The target is a bacterial polyketide cyclase/dehydrase/lipid transport protein.

Target sequence: MECYNSAVIKASAEKVFDTLKNFHDMSWSKNVVNQLDPVGDRKSDEVGAKRVLNGAFSETLKAMNPQEKSFSYSIDDGPGPLSKDNVDGYIGNVKVLPITEDNTSLVVWTCKWQRDKEGGVADFCNPIYHALLQDLKAHFST

Starting nanobody (numbered sequentially, like the target): QVQLVESGGGLVQAEGSLRLSCLVSGDNFDNYVLGWYRQAPGKQREFVARIFWGGITSYADSVRGRFTISKDNSKKTLYLQMGSLQPEDTAVYYCRLDDRKAYWGQGTQVTVSS

Predicted complex (target, then binder):
Amino acid sequence: MECYNSAVIKASAEKVFDTLKNFHDMSWSKNVVNQLDPVGDRKSDEVGAKRVLNGAFSETLKAMNPQEKSFSYSIDDGPGPLSKDNVDGYIGNVKVLPITEDNTSLVVWTCKWQRDKEGGVADFCNPIYHALLQDLKAHFST
Amino acid sequence: QVQLVESGGGLVQAEGSLRLSCLVSGDNFDNYVLGWYRQAPGKQREFVARIFWGGITSYADSVRGRFTISKDNSKKTLYLQMGSLQPEDTAVYYCRLDDRKAYWGQGTQVTVSS
């Protein structure tokens, strides 16, 4: 079970990844993330860093691969279909691919999970990821 | 505890309109994920529409373009504006809140006559 969302961002892959890799700063996404609370003592780019988004999504940074311009995180608990009682093994992954022709970026945001008891994880998540990518596009359009 | 109270159901003619309301008791209304589901007699409860905290909306294909979900944070109220109603829209409509667990209202009957 998985989700795939992508968008072209009119900025270099380095700039885009630097914005996205800051696990404790999602100020670029005003329309989706209205609150971010860091949890624990890990730094923003350190594996094991934790955050709570909008008081509801508990997430942990699982991998940080600067050379590949990618990182992965888990959703440890969340609302409705993303509850720890419904979904199991939810991993999100962000990868930034350079488009060398015009020095822009393709951002690929994927998710996988192992179990979805009630169904509806993809239908719940896809609108959110679409909105996140639209916020990212807007952030780099100024 | 969170409680959800639906209202606004009733009998309406085909092609008519109806607005459902759901009053939500709870401390964190602005951050709740809220939705509408419906259940016709003899059928499983099905998703109708959802609104996220930032105003992002999602609709079932069967209602897209005809129904509009919205909320008023100051009134702690979720709405479903239903237009171009058809007999197939006849069902009990339920308000749902997604927090750590799902909470459901008691439902409100919508009956669309031909």

All structures and binding effects here are computed, not measured, and could be wrong.

The first trial, F52L, is predicted to bind far worse than the starting design. The binder's Phe52, in CDR2, rests against the target's helical residues Phe124, Pro127 and Ile128. Leucine keeps the hydrophobicity but probably cannot cover that patch as a flat ring does, and no reliable pose emerges.

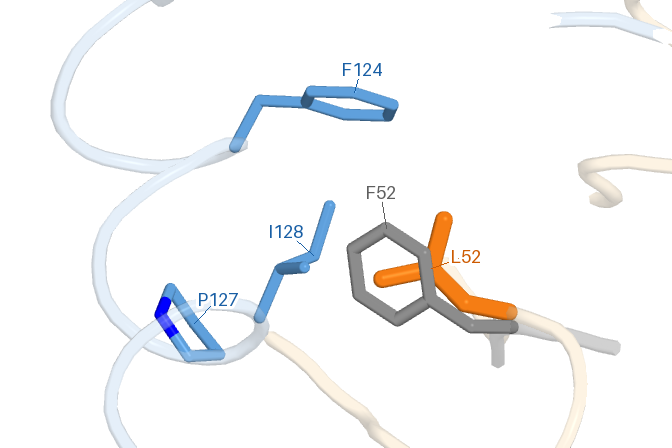
F52L beside the target's Phe124, Pro127 and Ile128, with the old side chain gray, the new one orange and target residues blue. The close-ups each come from a single predicted structure, whose polar contacts are dashed; the text follows the consensus of the predictions, so the two can differ.

After R50K/I56P, the predicted hold is much looser than at the start, with no dependable pose. In CDR2, Arg50 lies against the target's Phe124 and Ile56 against its Ala131. Lysine lacks arginine's flat guanidinium group and proline restricts the backbone, so either could be responsible.

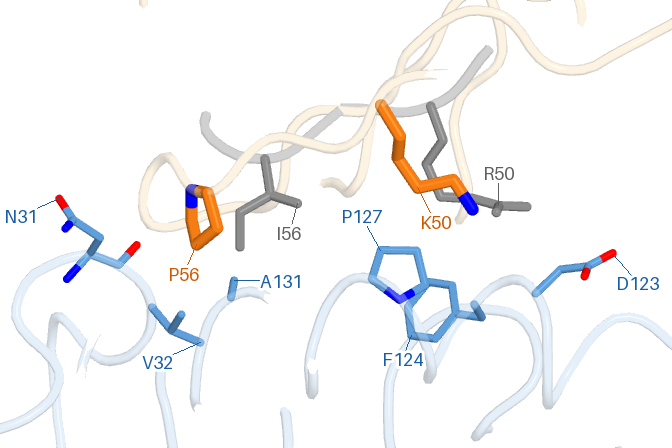
R50K/I56P near the target's Asn31, Val32, Asp123, Phe124, Pro127 and Ala131.

With W53E/D98Y, predicted binding drops sharply from the start. The binder's Trp53 hydrogen-bonds to the backbone of target Val32 and packs against Asn54 and Phe57, while its Asp98, in CDR3, touches target Gly80. The variant cannot be placed reliably. Trading a large ring for a charge may be costly, but the two swaps cannot be separated.

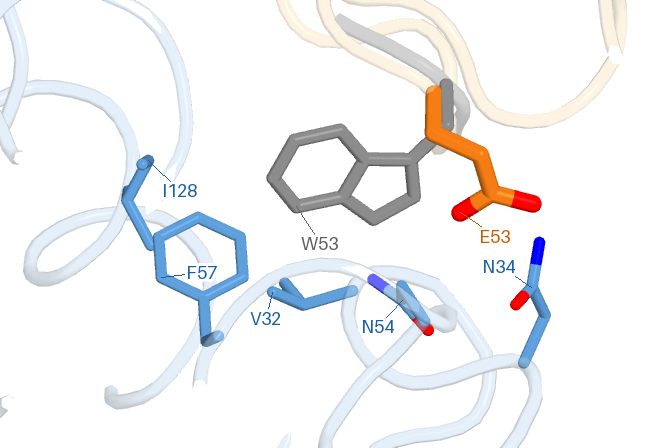
W53E laid onto the earlier pose, near the target's Val32, Asn34, Asn54, Phe57 and Ile128.

Predicted binding after F52V/W53V is far worse than that of the starting design, and the pose is uncertain. Two short, branched side chains replace the rings facing the target's Phe124 and Phe57, probably leaving both patches underfilled.

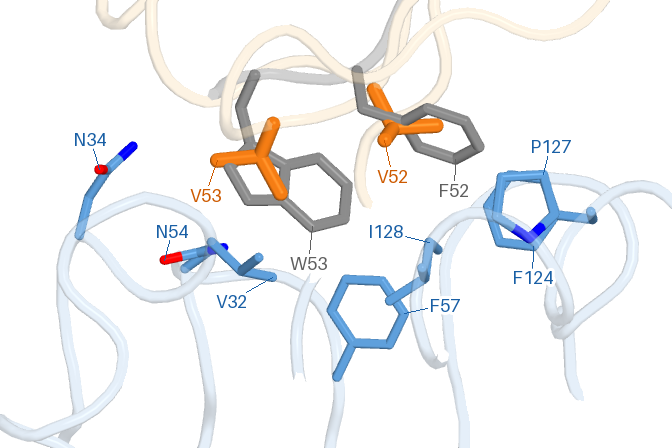
F52V/W53V near the target's Val32, Asn34, Asn54, Phe57, Phe124, Pro127 and Ile128.

The binder with F52R is expected to bind much less avidly than the original, and it finds no convincing pose. Arginine has reach, but its charge seems a poor match for the nonpolar surface of the target's Phe124, Pro127 and Ile128.

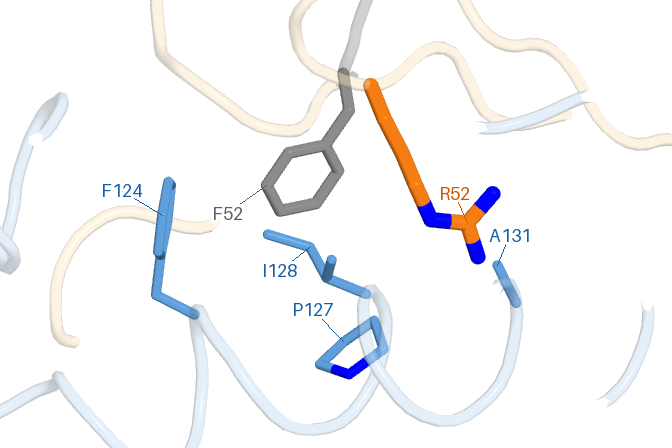
F52R near the target's Phe124, Pro127, Ile128 and Ala131.

Next is R96Y, and predicted affinity falls far below the start. The binder's Arg96, in CDR3, forms a salt bridge with target Glu118. Tyrosine cannot supply that charge, and its rigid ring may also fit badly. No trustworthy pose is available to distinguish these explanations.

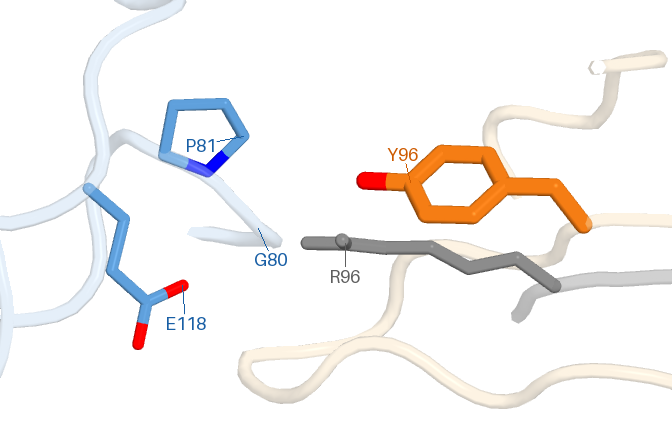
R96Y near the target's Gly80, Pro81 and Glu118.

R100E is predicted to bind worse than the starting design. Arg100, in CDR3, pairs with the target's Asp77, whereas glutamate only grazes target Ser83. The charge reversal removes a salt bridge and plausibly pushes the side chain away from the aspartate.

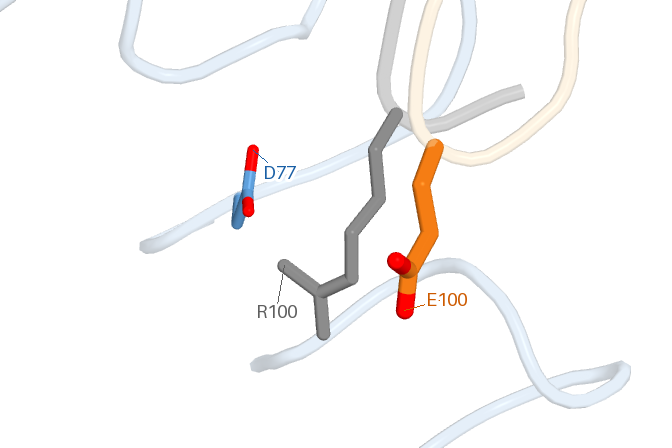
R100E near the target's Asp77.

After F52I, the modelled grip is much looser than at the start, again without a reliable pose. Like leucine, isoleucine is hydrophobic yet seems unable to replace the ring against the target's Phe124, Pro127 and Ile128, suggesting that shape matters.

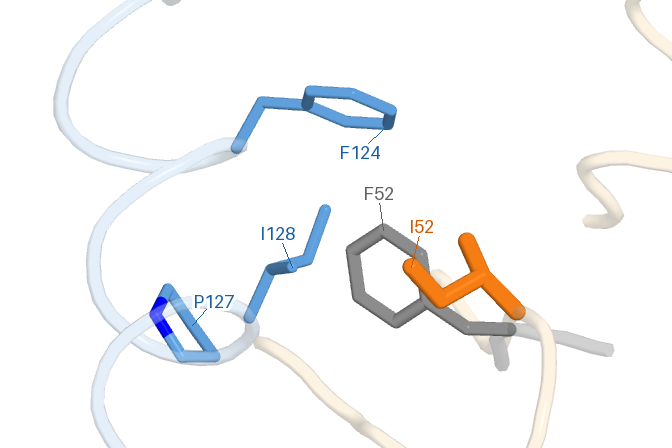
F52I near the target's Phe124, Pro127 and Ile128.

For I56Y, predicted binding moves down from the start. The binder's Ile56 meets the small Ala131 on the target helix, where tyrosine may be too bulky. The new pose is too uncertain to confirm that.

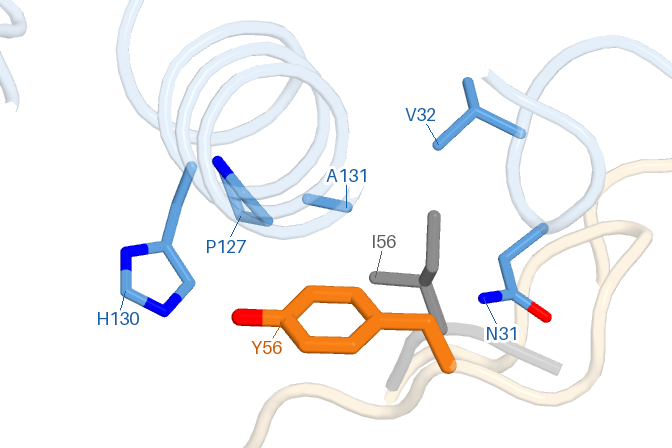
I56Y near the target's Asn31, Val32, Pro127, His130 and Ala131.

Computed binding after F52A is far worse than that of the starting design, which is still the best design so far. A lone methyl group presumably leaves the target's Phe124, Pro127 and Ile128 largely uncovered, and no credible pose results.

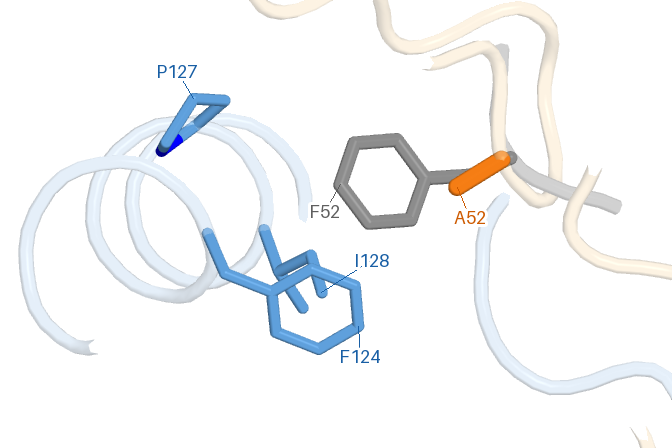
F52A near the target's Phe124, Pro127 and Ile128.

The binder with D98E is expected to bind more avidly than the original. Asp98 touches only the target's Gly80. Glutamate, with the same charge and one more methylene, reaches Phe124 too, which may explain the gain. Elsewhere, the binder's Arg100 gains a hydrogen bond to target Ser58 and packing against Asp77, while the binder's Val33 loses touch with Phe124. This swap is carried forward.

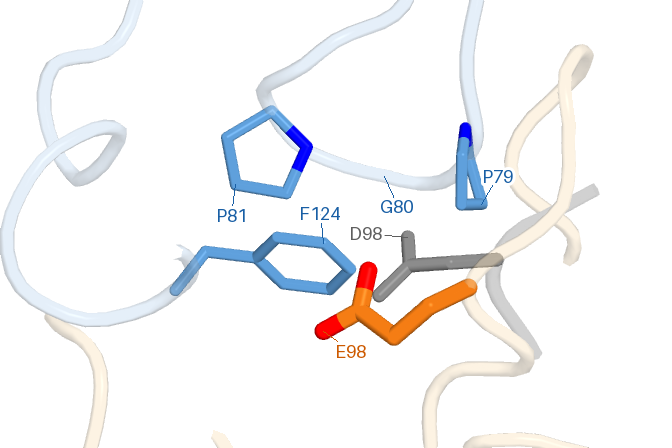
D98E near the target's Pro79, Gly80, Pro81 and Phe124.

Adding W53Y improves predicted affinity over the best design so far. In the D98E design, Trp53 packs against the target's Asn54 and Phe57 but no longer hydrogen-bonds to Val32. Tyrosine keeps both contacts and also packs against Val32, so the smaller ring may sit more snugly. In CDR1, the binder's Asn31 gains a hydrogen bond to target Asn34, and its Val33 returns to Phe124. W53Y is kept alongside D98E.

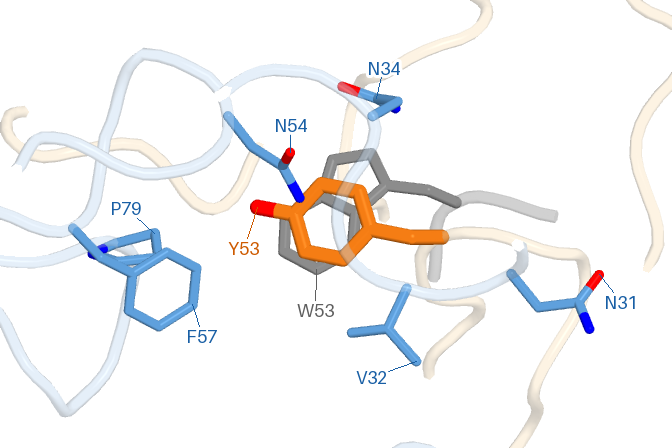
W53Y near the target's Asn31, Val32, Asn34, Asn54, Phe57 and Pro79.

F52Y/D99F is predicted to bind better than the best design so far. Tyr52 preserves the ring's contacts with the target's Phe124, Pro127 and Ile128, and adds a hydrogen bond to the Phe124 backbone. In CDR3, Asp99 has a backbone-to-backbone hydrogen bond with target Gly80, while Phe99 instead lies against target Gly55 and Ala56, small residues that can leave room for a ring.

CDR1 also engages further: the backbone of binder Asp30 hydrogen-bonds to target Asn34, and binder Asn31 hydrogen-bonds to target Gln35 and packs against Asn54. Three binder contacts disappear: Arg96's salt bridge to Glu118, Glu98's packing on Phe124 and a hydrogen bond from Arg100 to the Ala56 backbone. That salt bridge is apparently dispensable here. Both swaps are carried forward, though neither can take sole credit.

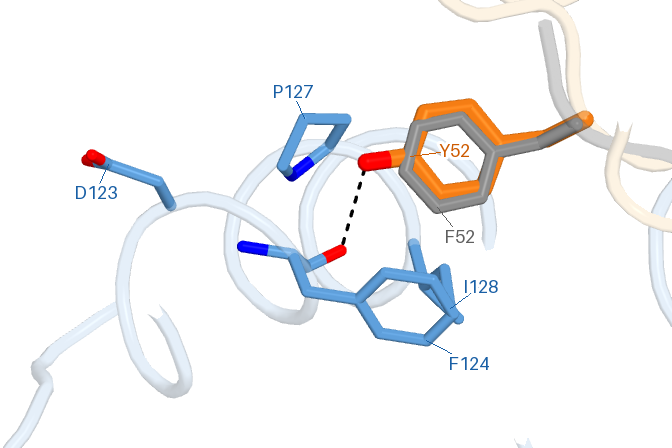
F52Y near the target's Asp123, Phe124, Pro127 and Ile128.

After Y53D, the predicted hold is much looser than for the best design so far, and the pose becomes unreliable. Aspartate is short and charged, so it probably cannot replace the tyrosine's packing against the target's Val32, Asn54 and Phe57.

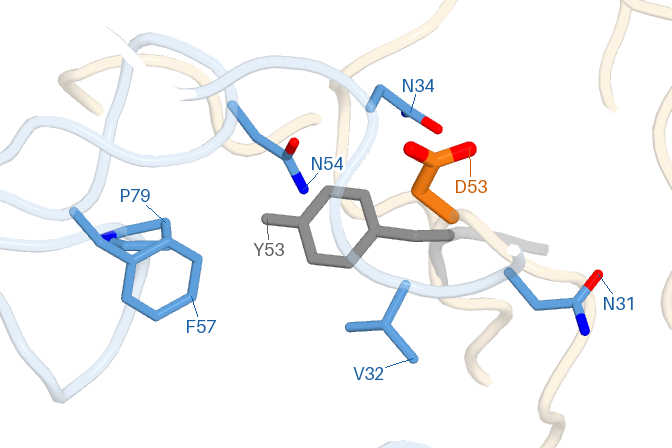
Y53D laid onto the earlier pose, near the target's Asn31, Val32, Asn34, Asn54, Phe57 and Pro79.

With F99L, predicted binding falls steeply from the best design so far. Leucine leaves the target's Gly55 and Ala56 and resumes the backbone hydrogen bond with Gly80, and the CDR1 contacts that arrived with F52Y/D99F vanish. The binder's Ser58 touches target Pro127, and its Arg100 forms a salt bridge with Asp77 but also approaches the like-charged Lys84. This suggests the Phe99 ring supports the arrangement that engages CDR1.

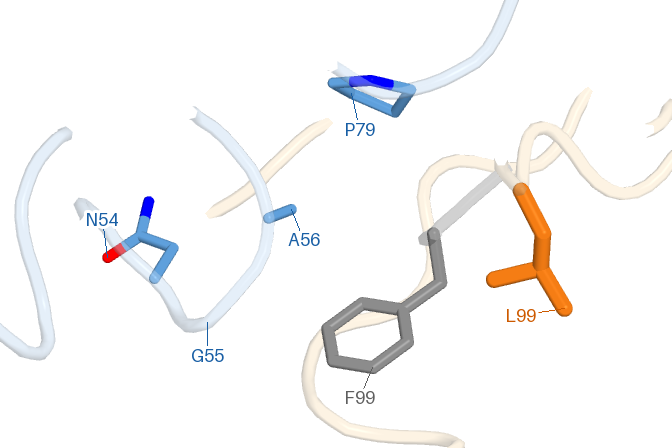
F99L near the target's Asn54, Gly55, Ala56 and Pro79.

The best design overall carries F52Y/W53Y/D98E/D99F. It is predicted to bind far better than the start, with a confidently modelled interface.

Final sequence: QVQLVESGGGLVQAEGSLRLSCLVSGDNFDNYVLGWYRQAPGKQREFVARIYYGGITSYADSVRGRFTISKDNSKKTLYLQMGSLQPEDTAVYYCRLEFRKAYWGQGTQVTVSS

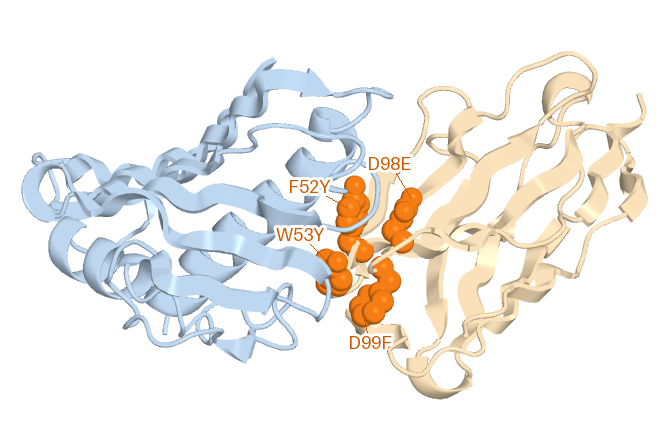
The final complex, with the target pale blue, the binder pale orange and the changed side chains as orange spheres.

The predictions favor three aromatic side chains on the binder. Position 52 needs a ring over the target's Phe124, Pro127 and Ile128, with tyrosine also offering a hydrogen bond to the target backbone. Position 53 prefers tyrosine against Val32, Asn54 and Phe57, and position 99 suits phenylalanine against Gly55 and Ala56. Around these, the favored binder has glutamate at 98 beside target Gly80, isoleucine at 56 against the helix, Val33 and Arg50 against target Phe124, and Asp30 and Asn31 hydrogen-bonding to the target's Asn34 and Gln35 loop.

The predictions argue against aliphatic side chains or arginine at 52, aspartate at 53, tyrosine at 56 and leucine at 99. They also favor arginine over tyrosine at 96 and over glutamate at 100, although those swaps are tested only on the starting design, and neither arginine keeps its salt bridge in the final model.